# Mutating a minibinder against cysteine dioxygenase

A tyrosine on one strand of the target, a bacterial cysteine dioxygenase, marked this site by hydrogen bonding to the backbone of a 76-residue minibinder's very last residue.

Target sequence: MAYDLDQFVSDCRAILKRDGGPNGREQVRQKLEQLLSNRDFVEEYCGDQVPRGLKLLYEDPELGFQVLAHINDKARVSPPHDHGASWAIYGQASHYTDMVEWEREDNGADPAKAKLKPVKKYRLLPGHAGIYQDGTIHSIDYPDHARFVRVTGTNLDKINRVRFDLASGKVEQMTPQQAT

Starting binder: VTELEMRYDVKEEFSDEFDELFLAKSKEEFKAIFKKYKDEIKDYLYDKYGYDADFDDDDDDGESRSQFLNKYYFFF

In silico complex, binder last:
């Protein structure tokens, strides 16, 4: 039987329950690549006939990690941002995503302003997955119709995150959303 | 449809408008742009989802900007 979503989320639960740190997250990344090698999974959840959307495929009731499918229509370049206290694993299903990691260069004299320097750039290709550990500032750039699967350490709506405006240097807090 | 799915759809449908709102250089500029687009966004939410969006424009302390953008202008 091909490695499917049910097996993947079961493995994520087992792995992260044993080790929620970087080593466990690397094992999850490898399992996500295994899932993305299943053509039936990619076609069903990320295929051309799947309508535009952001679909929550799984949320773990004990550990809180989420698996989401991102079915994009339009090319986008995100501003730099972080995931706060959460990690994230990105697995490309179709097309590509250009990934940039940033570091702050400013001395912190004005906490509402930041100067960012790109420190890592790579293209994520179908079947491949990457990790952003806690606090990593990143941006993504994808073409029309790019599809990817994301595993996050928790529900990102429930935590404080930061986004940056490169042009102005502005630092903005993305505060938690209220329930329902 | 879930709230997250609805919010994502709105963000994608009005992506250029949300970019403009995010990049506004002042409270006054934000307010002018918001007034231009808010009814279209409300109509979209109502027509497609039956969701009666609460975009109160009689604010504005700046917290309304942050709350609105945090709800609809998010990235991954």
């Amino acid at each position: 039987m091909a490695y499917d979503l049910d097996q993947f989320v079961s493995d994520c639960r087992a792995i992260l329950k044993r080790d929620g740190g970087p080593n466990g997250r690397e094992q999850v990344r490898q399992k996500l690549e295994q899932l993305l090698s299943n053509r039936d999974f990619v076609e069903e959840y990320c295929g051309d006939q799947v309508p535009r959307g952001l679909k929550l495929l799984y949320e773990d009731p004990e550990l809180g990690f989420q698996v989401l499918a991102h079915i994009n229509d339009k090319a986008r370049v995100s501003p730099p941002h972080d995931h706060g206290a959460s990690w994230a694993i990105y697995g490309q299903a179709s097309h590509y995503t250009d990934m940039v990691e940033w570091e702050r260069e400013d001395n912190g004299a004005d906490p509402a302003k930041a100067k960012l320097k790109p420190v890592k750039k790579y293209r994520l290709l179908p079947g491949h997955a990457g990790i952003y550990q806690d606090g990593t500032i990143h941006s993504i750039d994808y073409p029309d119709h790019a599809r990817f699967v994301r595993v996050t350490g928790t529900n990102l709506d429930k935590i404080n995150r930061v986004r940056f405006d490169l042009a102005s240097g502005k630092v903005e807090q993305m505060t938690p959303q209220q329930a329902t | 449809v879930t709230e997250l799915e609805m919010r994502y759809d709105v963000k994608e449908e009005f992506s250029d408008e949300f970019d403009e709102l995010f990049l506004a250089k002042s409270k006054e500029e934000f307010k002018a742009i918001f007034k231009k687009y808010k009814d279209e966004i409300k109509d979209y939410l109502y027509d497609k989802y039956g969701y009666d969006a609460d975009f109160d424009d009689d604010d504005d302390d700046g917290e309304s900007r942050s709350q609105f953008l945090n709800k609809y202008y998010f990235f991954f």

All structures and effects on binding were computed, not measured. Each round mutated the template, the best binder so far. Mutated residues always belong to the binder, and their contact partners to the target.

## Round 1: E5N/E12D/L69V

Glu12 rested against target Arg52, while Glu5 grazed Leu54 and Lys55, and Leu69 grazed Arg163. The mutations were expected to reduce affinity sharply. No reliable pose emerged, leaving the cause unclear.

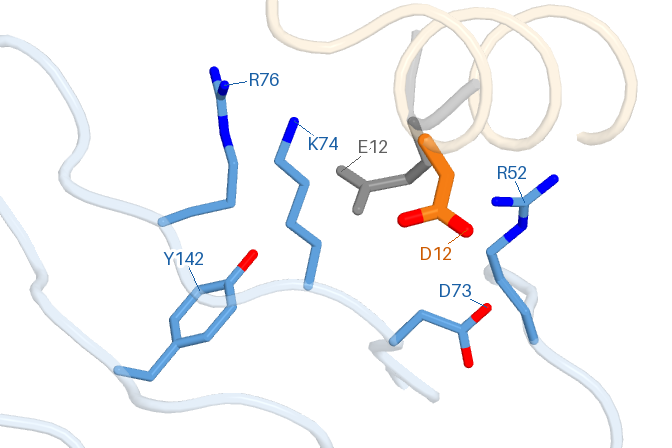
E12D overlaid on the template's pose, with the old side chain gray, the new one orange, and target residues including Arg52 and Lys74 blue. These views use one predicted model apiece and draw its polar contacts as dashes; the description keeps to bonds found in a majority of the models.

## Round 2: R7V/R65H/N70H

Arg7 and Arg65 formed salt bridges with target Asp157 and Glu172, respectively, and Asn70 hydrogen bonded to Arg163 and Thr175. Predicted affinity fell steeply. The binder could not be placed confidently, perhaps because two charge pairs were removed together.

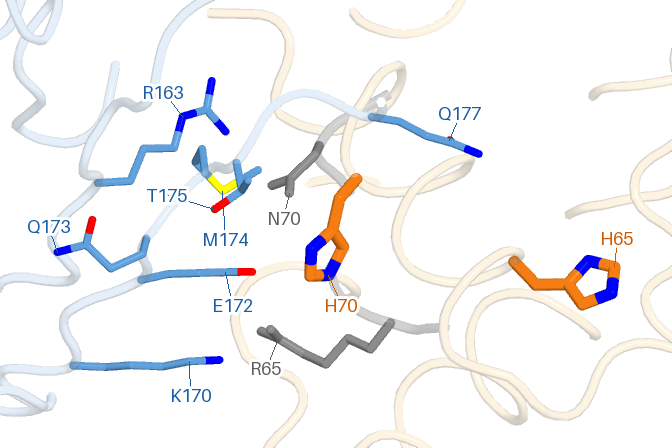
N70H and R65H beside target Arg163, Glu172 and Thr175.

## Round 3: E3F/E63I/F75D

Phe75, in the binder's tail, lay against target Ser78, Pro79 and His81. Glu3 brushed Thr180, and Glu63 had no steady partner. This set was expected to enhance affinity greatly and became the template.

Asp75 kept the Pro79 and His81 contacts, adding a salt bridge to Arg163 and a backbone hydrogen bond to Arg161. Phe3 and Ile63 made no lasting contact, so placing an acid near arginines probably helped, although it was not tested alone.

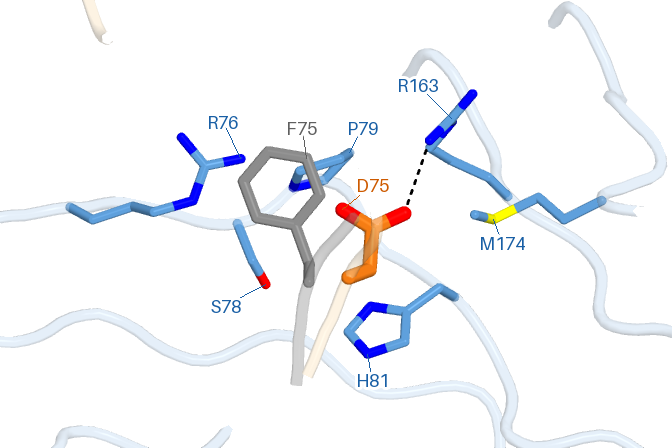
F75D beside target Pro79, His81 and Arg163.

## Round 4: Y73K/F76V

Tyr73 hydrogen bonded to target Arg76, and the terminal Phe76 leaned on His70 and Arg150. A large loss of affinity was predicted. No dependable pose resulted; Lys73 may have been repelled by the nearby arginines.

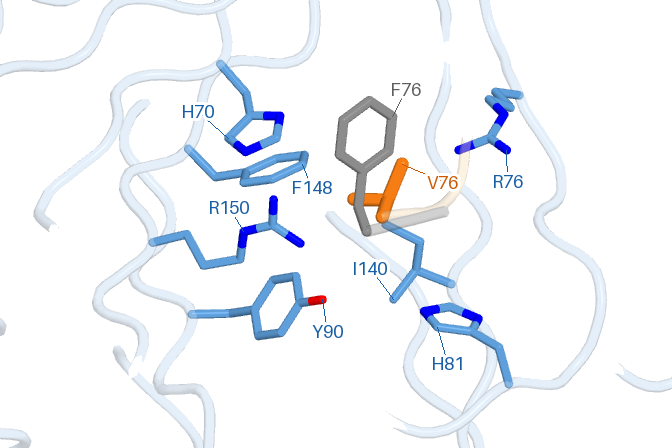
F76V beside target His70, Tyr90 and Arg150.

## Round 5: L4Q/E13Q/I33L

In the first helix, Leu4 touched target Leu54 and Glu13 paired with Arg52, while Ile33, in the third, lacked a partner. The mutations were expected to enhance affinity and were kept.

Gln4 hydrogen bonded to Gln66 and Asn155, plausibly outweighing the salt bridge that Gln13 gave up. An amide can satisfy such polar neighbors, whereas leucine cannot. Leu33 stayed off the interface.

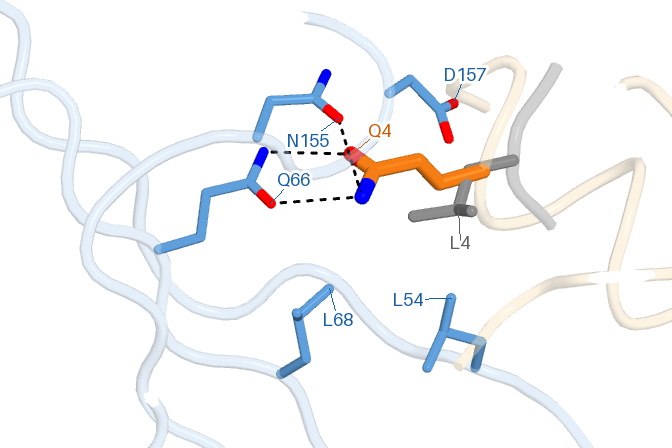
L4Q beside target Leu54, Gln66 and Asn155.

## Round 6: S64T/F76V

Phe76 now rested on target Arg76, and loop residue Ser64 had no steady contact. Predicted affinity was essentially unchanged, so the template stayed. Val76 met Ile140, and its backbone bonded to His81 and Tyr90, suggesting that the ring was dispensable.

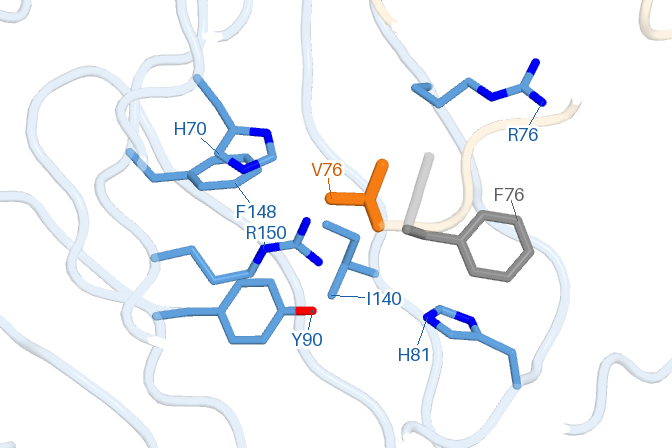
F76V beside target His81, Tyr90 and Ile140.

## Round 7: K71Y/Y73D/F76H

Lys71 lay against target Gln177, while Tyr73 grazed Arg76 and Phe76 leaned on it. The trio was expected to reduce affinity substantially. Tyr71 retained Gln177, Asp73 paired with Arg163, and His76 contacted His70 and Arg150. These reasonable contacts did not explain the loss.

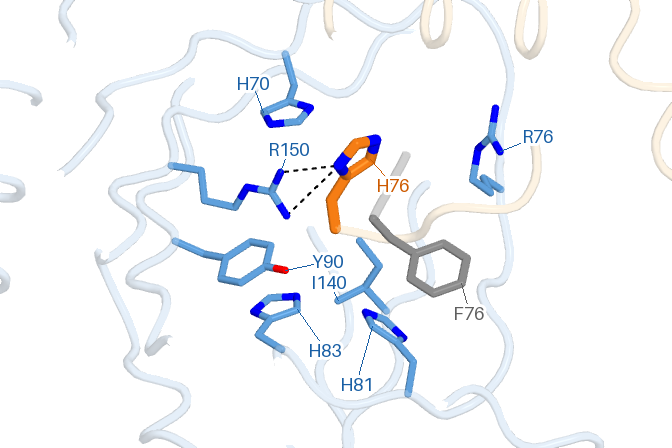
F76H beside target His70, Tyr90 and Arg150.

## Round 8: Q4H/K11Y/E12W

Gln4 bonded to target Gln66 and Asn155, Lys11 sat near the like-charged Arg76, and Glu12 touched Arg52. Modelled affinity dropped heavily. There was no convincing pose, possibly because three rings crowded the first helix's polar contacts.

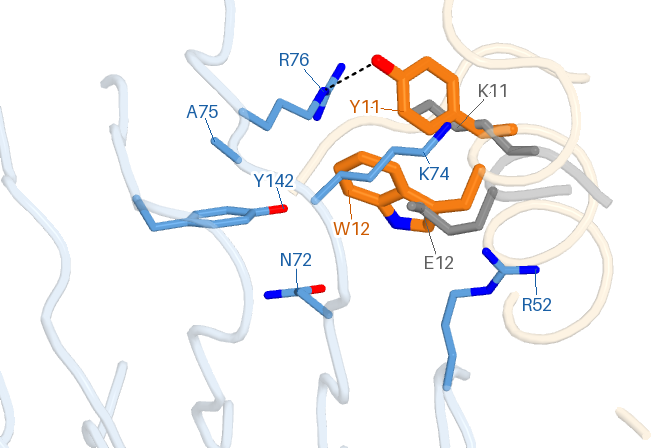
E12W and K11Y beside target Arg52, Lys74 and Arg76.

## Round 9: E5M/Y73F/D75A

Glu5 hydrogen bonded to the backbone of target Leu56, Tyr73 skimmed Arg76, and Asp75's backbone bonded to Arg150. Much weaker binding was predicted. Met5 only brushed Leu54, Phe73 met Pro79, and Ala75 met Met174. The new nonpolar contacts apparently could not replace two carboxylates.

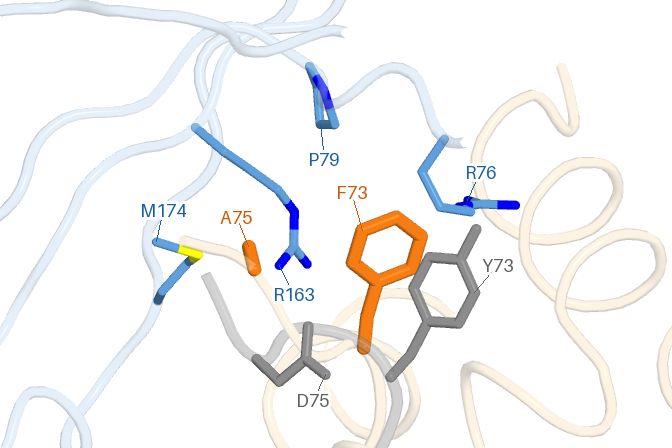
D75A and Y73F beside target Pro79, Arg163 and Met174.

## Round 10: Y8N/F74Y/D75E

Tyr8 covered target Gly53 and Leu54 and hydrogen bonded to Ile71 and Asn72. Phe74 lay on Arg163, and Asp75's backbone held Arg150. The changes were expected to reduce affinity severely. No clear pose formed, and losing the well-connected Tyr8 was one plausible cause.

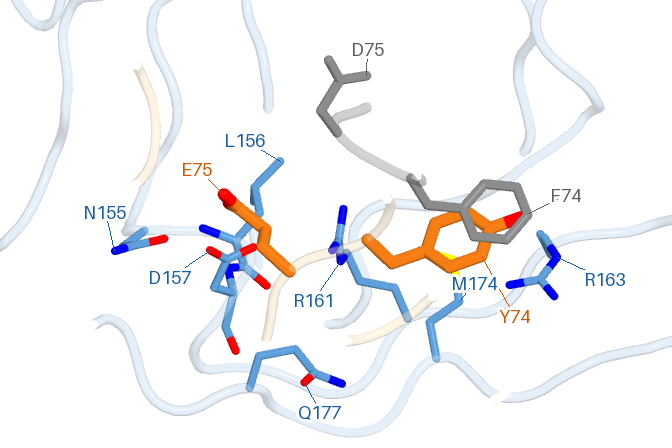
F74Y and D75E overlaid on the template's pose, beside target Arg161 and Arg163.

## Round 11: E5Y/F74D/F76E

Glu5 contacted target Lys55 and Leu56, while Phe74 and Phe76 rested on Arg163 and Arg76, respectively. Computed affinity plunged. The binder found no reliable placement, hinting that the tail needed hydrophobic packing even among arginines.

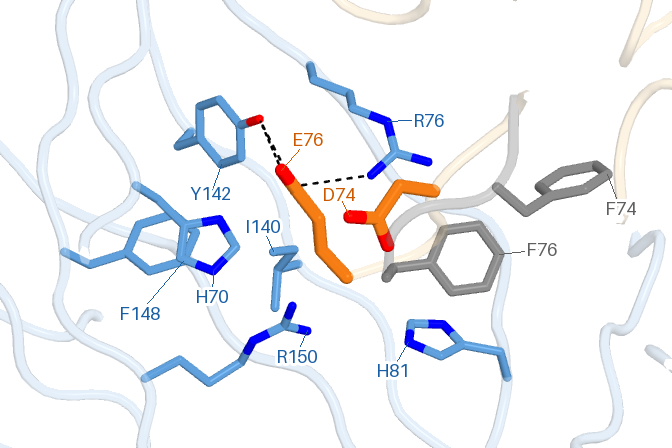
F76E and F74D beside target Arg76, Ile140 and Arg150.

## Round 12: K11Q/F76V

Both residues neighbored target Arg76, Lys11 as a like charge and Phe76 through packing. Expected to enhance affinity, this pair was carried forward.

Gln11 only grazed Arg76, Val76 nestled against Arg76 and Ile140, and binder Tyr8 gained contacts with His70. Because F76V had made little difference alongside S64T, relief of charge repulsion by K11Q seemed the likelier benefit.

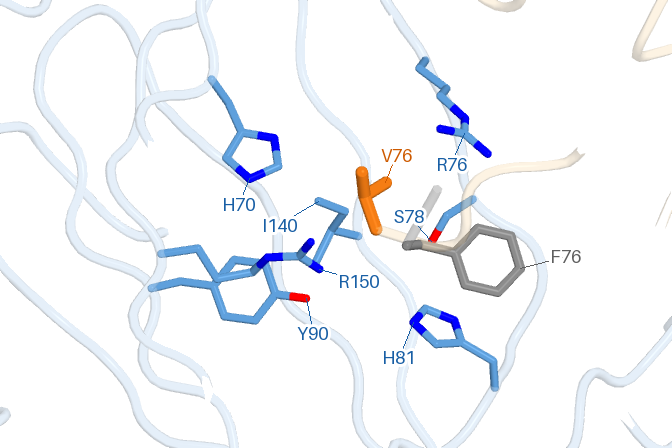
F76V beside target Arg76, Tyr90 and Ile140.

## Round 13: Y46K/G62A/F74L

Phe74 now lay against target Leu54 and Arg150, whereas Tyr46 and Gly62 had no steady partners. The set was expected to reduce affinity. Leu74 kept a backbone bond to Arg76 but lost the packing, and binder Tyr8 lost His70. Either these losses or the two mutations outside the interface could have been responsible.

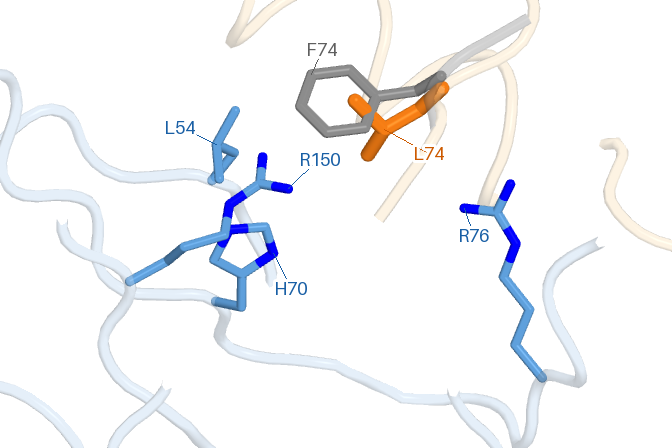
F74L beside target Leu54, His70 and Arg150.

## Round 14: D9W/F74Y/V76I

Asp9 formed a salt bridge with target Arg52, Phe74 touched Leu54 and Arg150, and Val76 touched Arg76 and Ile140. The prediction was far lower affinity. No trustworthy pose remained, perhaps reflecting the removed charge or the added bulk.

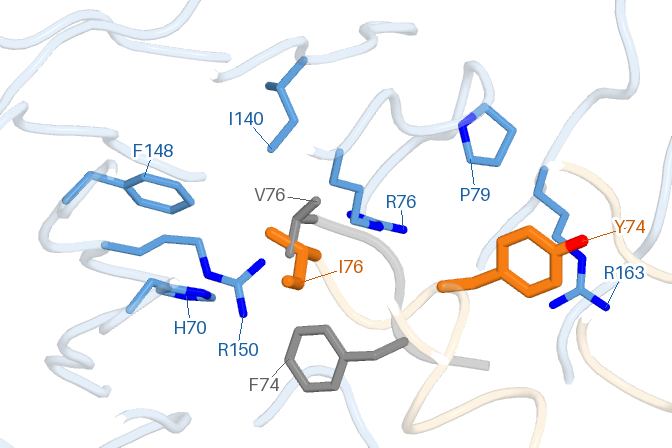
V76I and F74Y beside target Arg76, Ile140 and Arg150.

## Round 15: S64T/F74L

Ser64 had no stable contact, and Phe74 sat on target Leu54 and Arg150. Affinity was expected to hold roughly level, and the template was retained. Leu74 shed the same packing as in round 13, which pointed to Y46K or G62A as the source of that earlier decline.

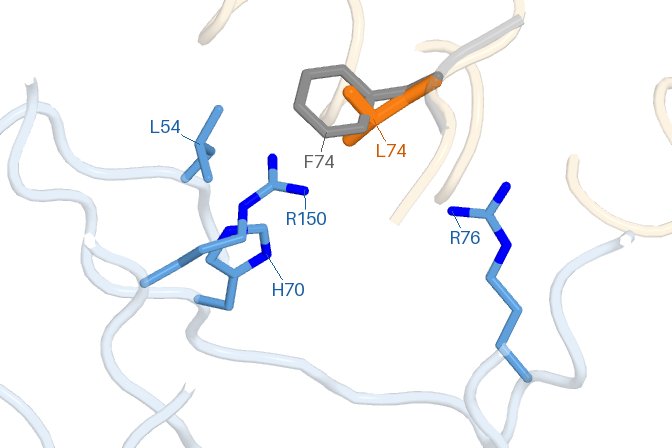
F74L beside target Leu54, Arg76 and Arg150.

## Round 16: F3Y/E5R/V76R

Phe3 skimmed target Asp157 and Thr180, Glu5 engaged Leu54 and Leu56, and Val76 met Arg76 and Ile140. Together, the mutations were expected to reduce affinity greatly.

Tyr3 bonded to Gln177, but Arg5 lost the Leu56 hydrogen bond. The binder's new terminal arginine paired with Asp157 while approaching Arg161, so repulsion may have added to the cost.

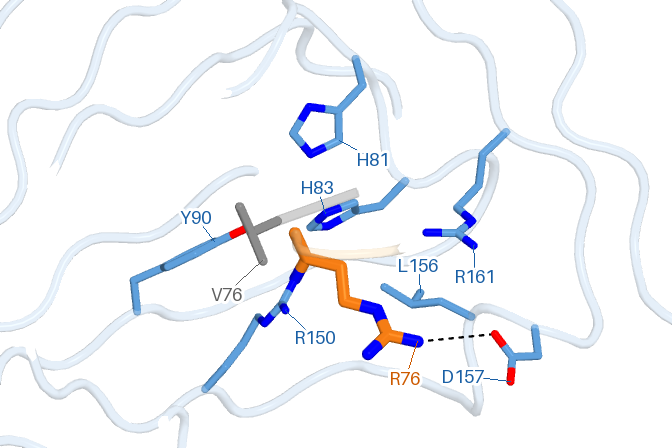
V76R beside target Tyr90, Asp157 and Arg161.

## Round 17: F3Y/E5F/F74M

Phe3 made only glancing contacts, Glu5 bonded to the backbone of target Leu56, and Phe74 lay on Leu54 and Arg150. Predicted affinity declined steeply. Tyr3 met Gln177, Phe5 covered Leu54 and Leu56, and Met74 kept Leu54.

Lost polar links were a likely cause. The Leu56 hydrogen bond disappeared, as did binder Gln4's bond to Asn155 and Glu12's salt bridge with Arg52.

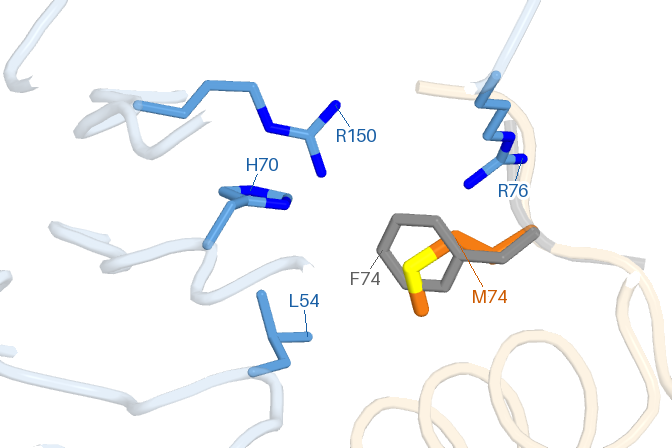
F74M beside target Leu54, His70 and Arg150.

## The final design and what the target wants

The best design came from round 12 and combined E3F/L4Q/K11Q/E13Q/I33L/E63I/F75D/F76V. Its predicted affinity was far above that of the starting binder.

Final binder: VTFQEMRYDVQEQFSDEFDELFLAKSKEEFKALFKKYKDEIKDYLYDKYGYDADFDDDDDDGISRSQFLNKYYFDV

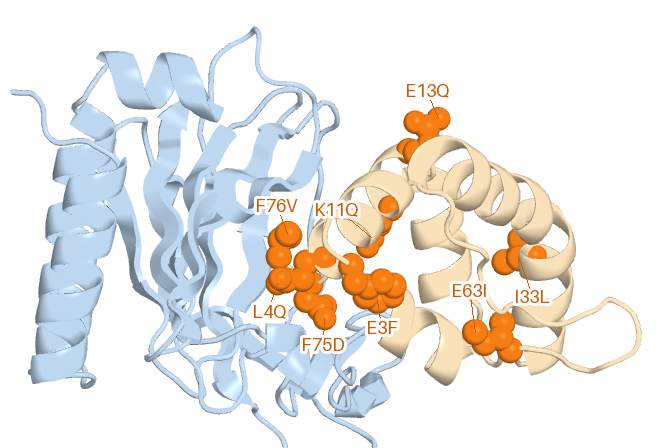
The final complex, with the target pale blue, the binder pale orange, and side chains that differ from the start as orange spheres.

Along the binder's first helix, the predictions favored an amide at position 4 for target Gln66 and Asn155, glutamate at 5 for the Leu56 backbone, and tyrosine at 8 against Leu54 and His70. They also favored matched charges: arginine at 7 opposite Asp157, acids at 9 and 12 around Arg52, and a neutral residue at 11 near Arg76. In the fourth helix, the best design kept Arg65 paired with target Glu172 and Asn70 bonded to Thr175.

In the tail, the predictions favored tyrosine at 73, phenylalanine or leucine at 74, and aspartate at 75 for target Arg161 and Arg163. Position 76 suited a hydrophobic residue such as valine, lying against Ile140 with its backbone bonded to Tyr90. Combinations that removed these polar anchors or put charges at 73, 74 or 76 were disfavored, although no mutation was tested alone.